How can an antibody grip a surface that mixes exposed backbone, nonpolar side chains and charged groups? Each polar group it buries gives up water and needs a new partner, while each nonpolar patch needs a matching shape. This was the problem posed by a site spanning helices, strands and loops on bacterial methylthioribose-1-phosphate isomerase. All structures here were predicted, and all changes in binding were computed from them rather than measured.

Target sequence: MDETRPRNQGSQLTAFELGQNGVPHTIIADNTGGHLMQHGMVDMVIVGSDRTTAQGDVANKIGTYLKAVAAFDNGVPFYAALPTFSIDLKIKDGLREIPIETRGEEEIKYMTGLTCDGRTETILIAPEQSRAVNYGFDVTPAHLVTALITERGICKASEEAIKTLFLNQ

Starting antibody Fv: VH: QVQLVQSGAEVKKPGASVKVSCKGSGYPVWAAQIHWVRQAPGQRLEWIGEIISYRDTIKYNQKFKGRVTLTVDISASTAYMELSSLRSEDTAVYYCARGFPLGKLDIWGQGTLVTVSS VL: DVVMTQSPLSLPVTPGEPASISCRSSQSLVNRNGVNVLNWYLQKPGQSPQLLIYGVSNRASGVPDRFSGSGSGTDFTLKISRVEAEDVGVYYCMQSLNGLLTFGQGTKVEIK

The two are predicted to dock like this:
Amino acid sequence: MDETRPRNQGSQLTAFELGQNGVPHTIIADNTGGHLMQHGMVDMVIVGSDRTTAQGDVANKIGTYLKAVAAFDNGVPFYAALPTFSIDLKIKDGLREIPIETRGEEEIKYMTGLTCDGRTETILIAPEQSRAVNYGFDVTPAHLVTALITERGICKASEEAIKTLFLNQ
Amino acid sequence: QVQLVQSGAEVKKPGASVKVSCKGSGYPVWAAQIHWVRQAPGQRLEWIGEIISYRDTIKYNQKFKGRVTLTVDISASTAYMELSSLRSEDTAVYYCARGFPLGKLDIWGQGTLVTVSS
Amino acid sequence: DVVMTQSPLSLPVTPGEPASISCRSSQSLVNRNGVNVLNWYLQKPGQSPQLLIYGVSNRASGVPDRFSGSGSGTDFTLKISRVEAEDVGVYYCMQSLNGLLTFGQGTKVEIK
């Protein structure tokens, strides 16, 4: 699993929960996935979705699109696991219709952590005069998504399959 | 638990066709790579081909050129291998298997014996 | 086509002793990413094949650590450090260079 810079939810929250449950895991730096896929060290990629469009485009944490492209190039299946309430049937083309908000550049330029003597400090890790841009999400187009995994079942990332998924309820 | 369950044994005459099914449970076969491998009595394993329906790709071993067709029925979660113009040397156990990149075949069906006799 | 050649074809063993199986390819199995695309399978009597080793040296889930793989290029070896009765069966090496799969002849491991 990735460290998920800049907010580090992967290295801080997910690693803690997996460790509490005794699940074997390894934290990797962001962008390591392509190297692992090239070397046959990954069987599948499973990501979440913050929003899925009616045609199966997946909006998720920044870097998800890069994983999907690397998986496609290496023949690795790429799945999005999501609750059906996160599917927005009013939106078809995620690249054109989903606004991707920017976040503060301070999340890129600063790092906050616990020092060895127990203090929380925020440290500048880039030149003060440098600009940073911070997008929280990207959009993976449906043709790069092998399947959507939902509480209602597994379906193709397509408009027809998504409609059918909702009709079976 | 992922399982691949194959259709039962078949006896065919030379020149006929056979269609072996491979039904997936616990994982839809249309979201996986499905390989077909056969084993004639006392012989090595022999790869027939692969179908990756989510990539719309099919590869065949050239030995079976023109005689083998791989398909997937999405609604039934079932993969099929059809071999035509059967010969006595096609007598073998036919396996389906789930694959990952680099030829990693992790789940195998139980096998289907196809006997071709005059 | 890539030809895979195993040696020996028959390997009688005494339980508790080591066993070694050789696999040679007619060409290098190193793909464009620098990966040796060689796997090992075991077919126990009356069973479907099962994956043992992938990528030369990686044990599949549930495979005991007495199984190890090594090699590169055209020469590969599967070792069983201490053979157990449940290890009997036919062992196959397999290459997947360029997405076309070829198996070796098989090595039948059986108890003396």

Antibody residues carry HC or LC for the heavy or light chain, and unprefixed residues belong to the target. Numbering is sequential along each chain and follows no antibody scheme.

In the starting model, which served as the initial working design, CDR-H1 lay against Tyr79 and the region around Ile154. CDR-H2 reached Phe72 and Thr146, CDR-H3 covered Asp43, Met44 and the loop from Gly75 to Pro77, and CDR-L1 met Gln38 and His39.

Trial 1, HC Y27I/P28M, left predicted affinity essentially unchanged. In CDR-H1, HC Tyr27 had packed against Tyr79 and hydrogen-bonded to it, whereas isoleucine made no lasting contact. Methionine took over proline's contact with Ile154, and HC Lys104 gained a hydrogen bond to the Gly40 backbone. The tyrosine's interactions thus seemed dispensable or replaceable, and the working design stayed as it was.

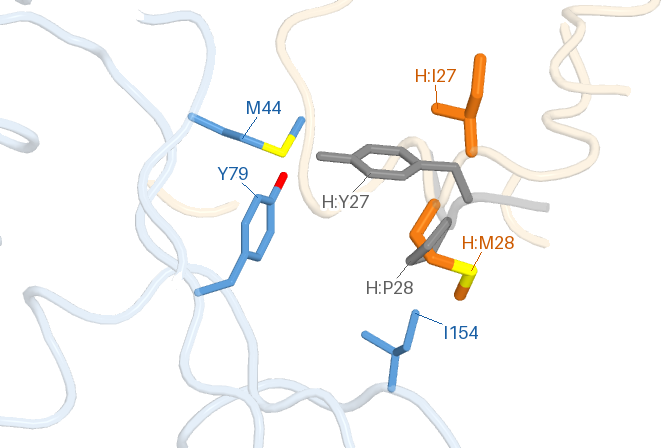
HC Y27I/P28M is shown with old side chains in gray, new ones in orange, and target Met44, Tyr79 and Ile154 in blue. Each close-up shows one of several predicted models, with close polar atoms joined by dashes; the discussion ignores those that don't recur across predictions.

Trial 2 combined HC K104N with LC N33Y, and predicted affinity fell sharply. HC Lys104 in CDR-H3 had formed a salt bridge with Asp43, and LC Asn33 in CDR-L1 had rested on Gln38. The variant could not be placed reliably on the target. A short, neutral asparagine cannot replace a salt bridge, but the bulky new tyrosine may also have interfered.

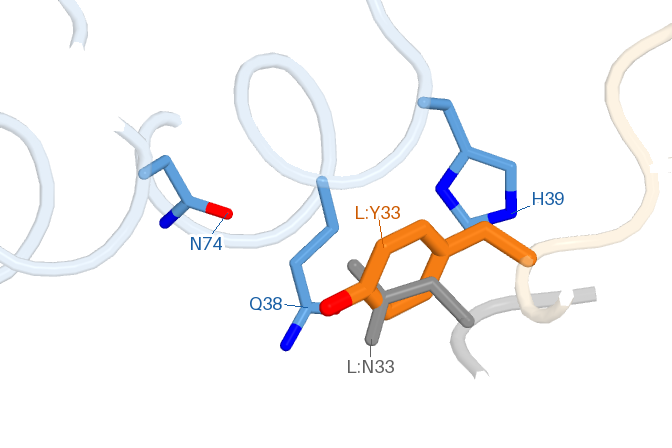
LC N33Y is shown beside target Gln38, His39 and Asn74.

Trial 3, HC Q33L/L102T, was predicted to impair binding severely. HC position 33 in CDR-H1 only grazed Gly75 with either side chain. In CDR-H3, leucine had brushed His39 and Gly40, while threonine settled against Gly40, and HC Tyr54 gained contact with Pro77. These contacts did not explain the loss.

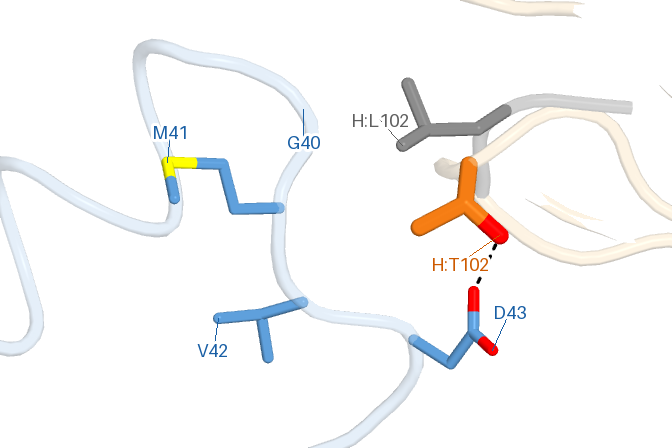
HC L102T appears near target Gly40, Met41 and Asp43, with the old binder overlaid on the new pose.

In trial 4, HC Y27F/R55Y decreased predicted affinity. Phenylalanine kept neither of HC Tyr27's interactions with Tyr79. In CDR-H2, the new tyrosine lay against Phe72 and Gly75 but lacked arginine's hydrogen bond to the Phe72 backbone. Since trial 1 had tolerated losing HC Tyr27, the arginine was the likelier loss.

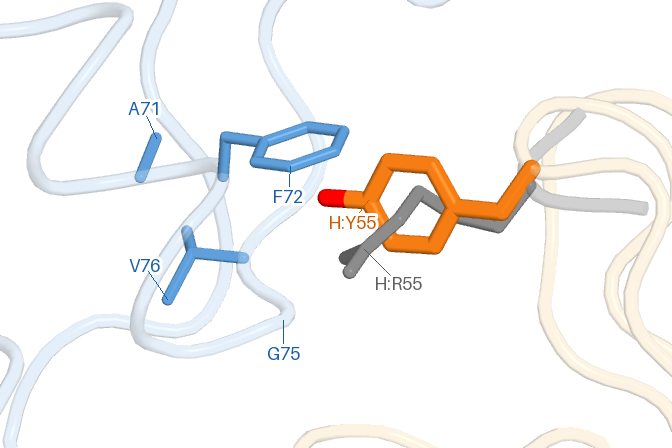
HC R55Y is shown with target Ala71, Phe72, Gly75 and Val76.

Trial 5, HC Y27T/P28A, was predicted to be harmful. Threonine only skimmed Tyr79 and Ile154, and alanine gave up proline's packing against Ile154. New contacts elsewhere, with Tyr79, His39 and Gly40, apparently did not compensate. Together with trial 1, this suggested that HC position 28 needed enough nonpolar bulk to reach Ile154.

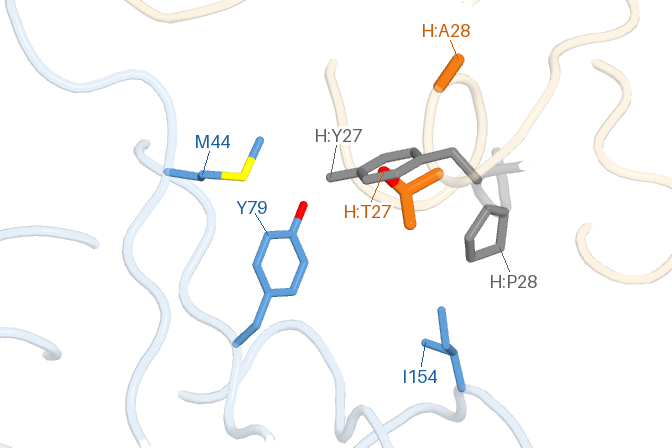
HC Y27T/P28A is shown near target Met44, Tyr79 and Ile154.

Trial 6 paired HC Y54N with LC Y54F, and predicted affinity decreased greatly. HC Tyr54 in CDR-H2 had leaned on Thr146, but asparagine scarcely reached Thr146 or Lys156. In the LC framework, phenylalanine packed against Met41 where tyrosine had grazed Gly40. Losing the HC ring was a plausible cause, though the edits were not separated.

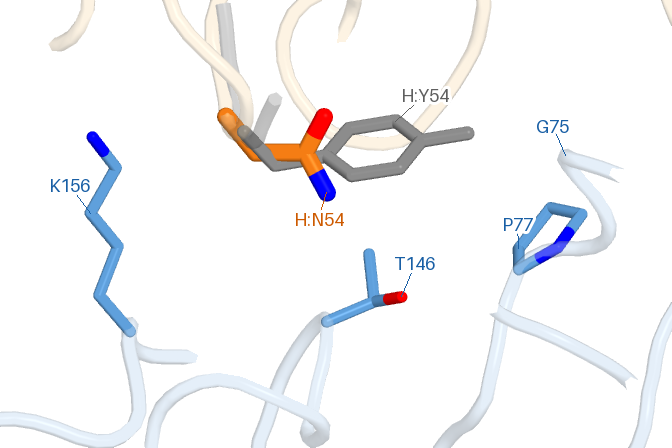
HC Y54N appears among target Gly75, Pro77, Thr146 and Lys156.

With HC Y54N/L102F in trial 7, predicted affinity fell steeply. The old residues had supplied packing against Thr146 and glancing contact with His39 and Gly40, and no trustworthy pose emerged for their replacements. The edit shared with trial 6 cast suspicion on HC Y54N, leaving the phenylalanine hard to judge.

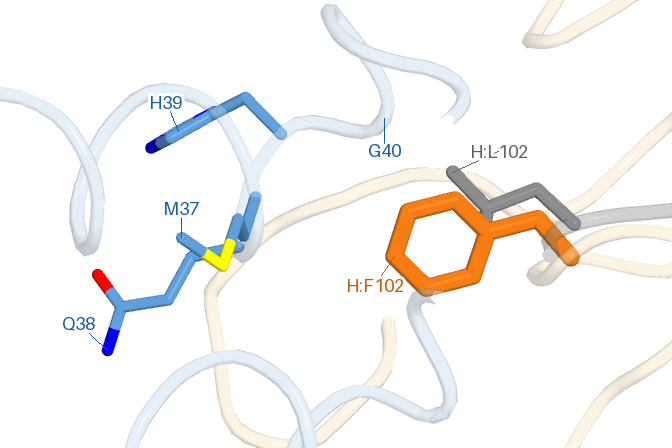
HC L102F is shown with target Met37, Gln38, His39 and Gly40.

Trial 8, HC L102Y with LC Y54F, was predicted to improve binding. Where leucine had made only light contact, tyrosine lay across Gln38, His39 and Gly40 and hydrogen-bonded to the Gln38 backbone. HC Lys104 also bonded to the Gly40 backbone, while LC Phe54 merely brushed Gly40 and Met41. Glycine leaves the backbone accessible, so a flat ring plausibly suited this helix end, although either edit could have contributed. Both entered the working design.

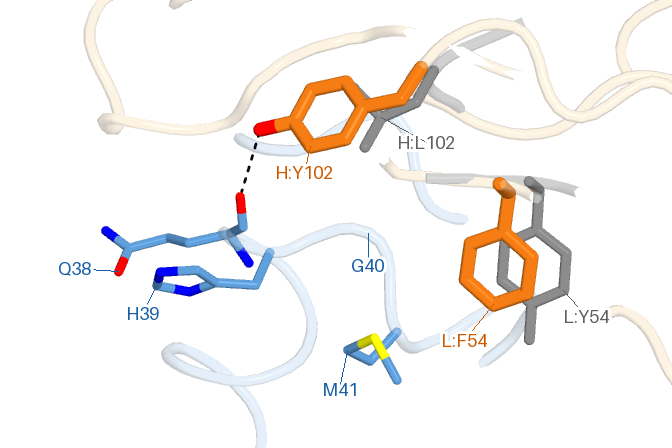
HC L102Y and LC Y54F are shown beside target Gln38, His39, Gly40 and Met41.

Trial 9 joined HC W30F to LC V37Y and was predicted to be very harmful. HC Trp30 in CDR-H1 had spanned Ala147, Ile154, Cys155 and Lys156, while LC Val37 in CDR-L1 had made no persistent target contact. The variant's placement was too uncertain to interpret. A smaller ring may have covered too little, or the added tyrosine may have crowded the antibody's own loops.

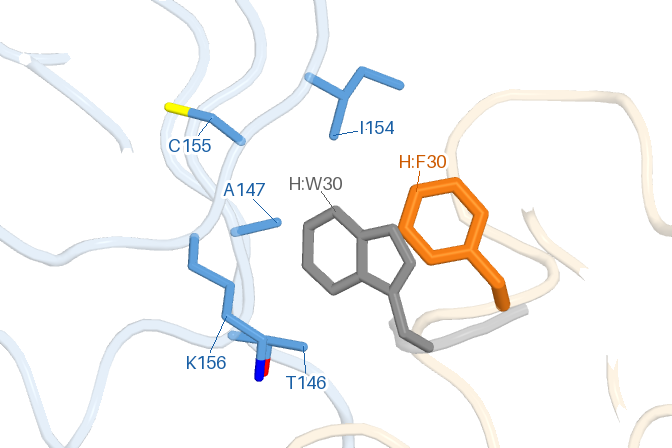
HC W30F appears near target Ala147, Ile154, Cys155 and Lys156, with the variant overlaid on the earlier design's pose.

In trial 10, HC K104R with the reversion LC F54Y, predicted affinity decreased sharply. Arginine preserved the salt bridge to Asp43 but not lysine's hydrogen bond to the Gly40 backbone. LC Tyr54 grazed only Gly40, and HC Tyr102 lost its packing against His39. The decline came despite a new salt bridge from LC Arg32 to Asp73, suggesting that charge pairing could not substitute for fit around Gly40.

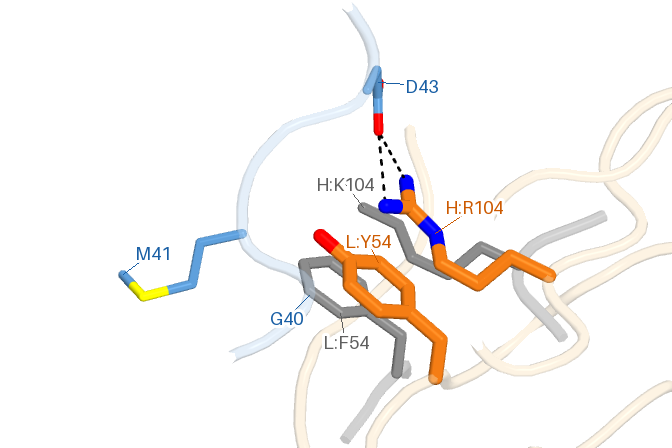
HC K104R and LC F54Y are shown with target Gly40, Met41 and Asp43.

Trial 11, HC W30L/F100Y, was predicted to impair binding greatly. Leucine held none of tryptophan's contacts, whereas the new tyrosine in CDR-H3 covered Asp43, Met44 and Pro77 as phenylalanine had. This pointed toward the missing tryptophan, though a cost for burying the added hydroxyl could not be excluded.

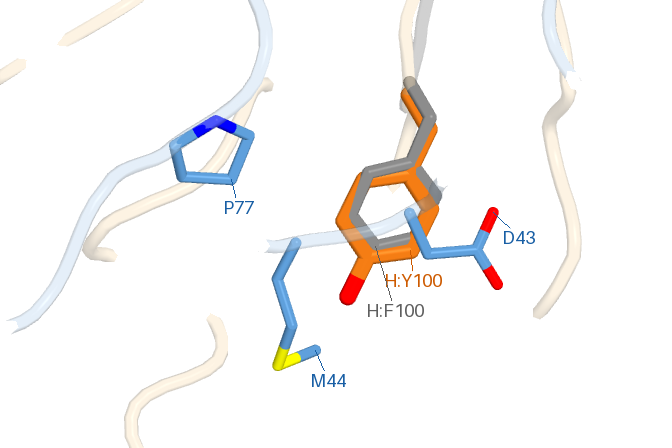
HC F100Y is shown against target Asp43, Met44 and Pro77.

Trial 12 introduced HC A31I/Y102F, and predicted affinity rose. In CDR-H1, isoleucine retained alanine's backbone hydrogen bond to Tyr79 and added packing against that residue. Phenylalanine stayed on Gln38 and Gly40 without tyrosine's hydrogen bond, and HC Ile74 lost contact with Lys156. Greater nonpolar burial at Tyr79 was a reasonable explanation, and the hydroxyl at HC position 102 appeared unnecessary. Both edits were carried into the working design.

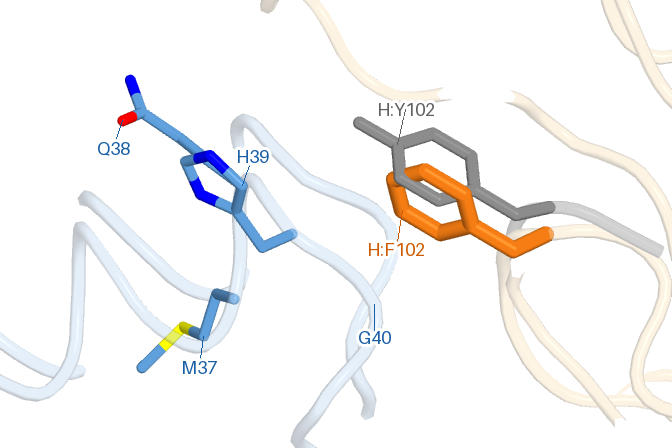
HC Y102F appears beside target Met37, Gln38, His39 and Gly40.

Trial 13, HC I31A/F102G, brought a large fall in predicted affinity. Alanine kept the backbone hydrogen bond but lost the packing against Tyr79, and glycine no longer engaged Gln38 or Gly40. HC Ile74 regained Lys156. Removing nonpolar surface from both patches probably mattered, and glycine may also have loosened CDR-H3.

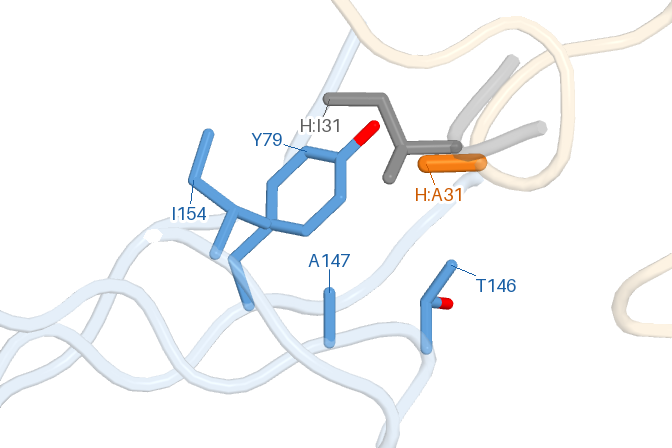
HC I31A is shown with target Tyr79, Thr146, Ala147 and Ile154.

In trial 14, HC W30F/F102L was predicted to be strongly harmful. HC Phe30 still reached Ile154, Cys155 and Lys156 but missed Ala147. HC Leu102 rested on His39 and Gly40, leaving Gln38. Although contacts appeared elsewhere with Tyr79 and Met41, the smaller side chains seemed unable to match the reach of the rings they replaced.

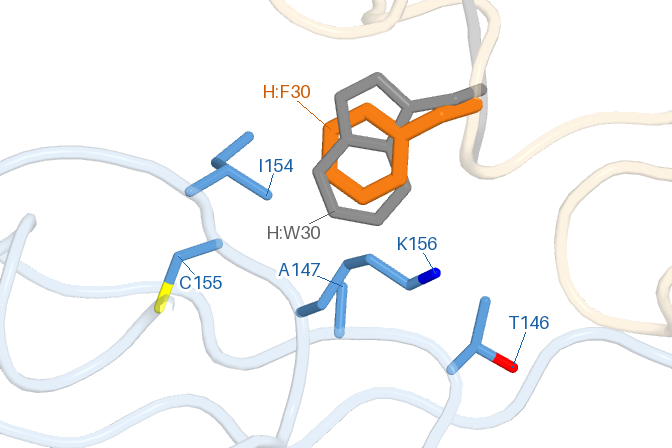
HC W30F is shown among target Ala147, Ile154, Cys155 and Lys156.

Trial 15 combined HC P101Y with LC N58W, and predicted affinity decreased steeply. In CDR-H3, proline had fitted against Gly75 and Val76, whereas tyrosine met Gly40 and Val76. In CDR-L2, tryptophan kept asparagine's contact with Met41. Hydrogen bonds from HC Tyr54 to the Gly75 backbone and from HC Lys104 to the Gly40 backbone disappeared, suggesting that the added bulk disturbed neighboring interactions.

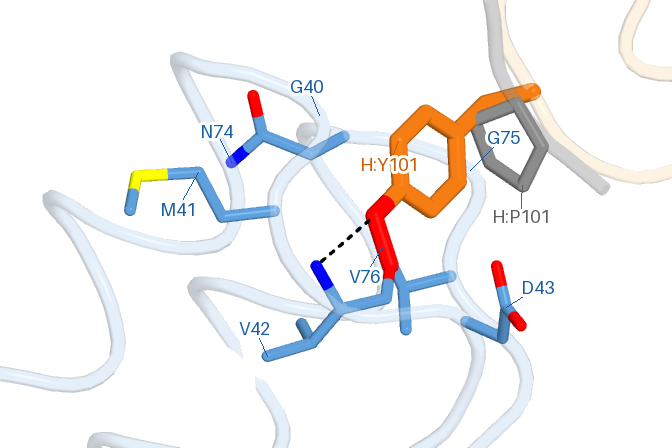
HC P101Y appears near target Gly40, Asp43, Gly75 and Val76.

Trial 16, HC I31W/R55V, was predicted to impair binding severely. The new tryptophan kept the backbone hydrogen bond to Tyr79 but packed against Met44 instead, and valine lost arginine's hold on Phe72. HC Trp30 traded Ala147 and Cys155 for Tyr79, HC Tyr54 took up the vacated contacts, and HC Pro28 left Ile154. Crowding in CDR-H1, loss of the arginine, or both may have shifted the interface.

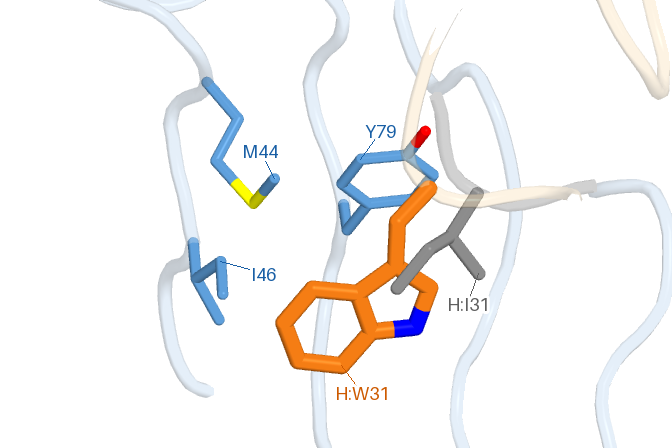
HC I31W is shown with target Met44, Ile46 and Tyr79, with the old binder overlaid on the new pose.

With HC I31V and LC F54H in trial 17, predicted affinity fell. Valine preserved both the backbone hydrogen bond and the packing at Tyr79. Histidine brushed Gly40 but no longer Met41, while LC Asn33 and LC Asn58 lost their packing against Gln38 and Met41, respectively. The more polar ring may have unsettled the LC contacts, or valine may have buried less surface.

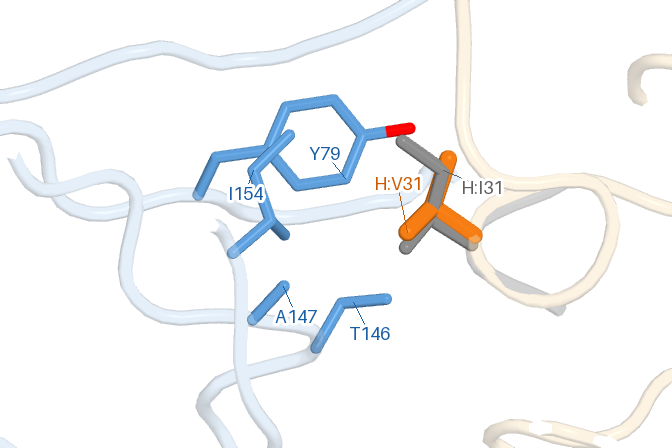
HC I31V appears beside target Tyr79, Thr146, Ala147 and Ile154.

The best design overall was that of trial 12, carrying HC A31I/L102F and LC Y54F relative to the start. Its predicted affinity had increased greatly over the starting antibody's, and its interface was modelled with confidence.

Final sequence: VH: QVQLVQSGAEVKKPGASVKVSCKGSGYPVWIAQIHWVRQAPGQRLEWIGEIISYRDTIKYNQKFKGRVTLTVDISASTAYMELSSLRSEDTAVYYCARGFPFGKLDIWGQGTLVTVSS VL: DVVMTQSPLSLPVTPGEPASISCRSSQSLVNRNGVNVLNWYLQKPGQSPQLLIFGVSNRASGVPDRFSGSGSGTDFTLKISRVEAEDVGVYYCMQSLNGLLTFGQGTKVEIK

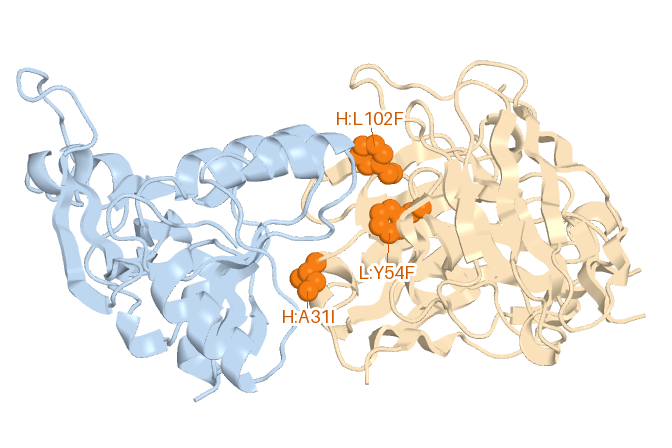
The whole final complex is shown with the target in pale blue, the binder in pale orange, and the side chains changed by HC A31I/L102F and LC Y54F as orange spheres.

Because edits came in pairs, the preferences at single positions remained inferences. The predictions favored fitted nonpolar surfaces: the broad ring of HC Trp30 across Ala147 and Ile154 to Lys156, a branched isoleucine at HC position 31 against Tyr79, and an aromatic ring at HC position 102 over Gln38 and Gly40. Around these, they favored keeping HC Pro28 on Ile154, HC Phe100 on Asp43, Met44 and Pro77, and compact HC Pro101 on Gly75 and Val76. A nonpolar ring suited LC position 54, while LC Asn33, LC Val35 and LC Asn58 covered Gln38, His39 and Met41.

The favored polar groups reached the target's backbone: HC Tyr54 at Gly75, HC Arg55 at Phe72, and HC Lys104 at Gly40, alongside its salt bridge to Asp43. The predictions argued against replacing these donors, even with the same charge, against shrinking HC Trp30 or removing the ring at HC position 102, and against forcing large aromatics into HC positions 31 and 101.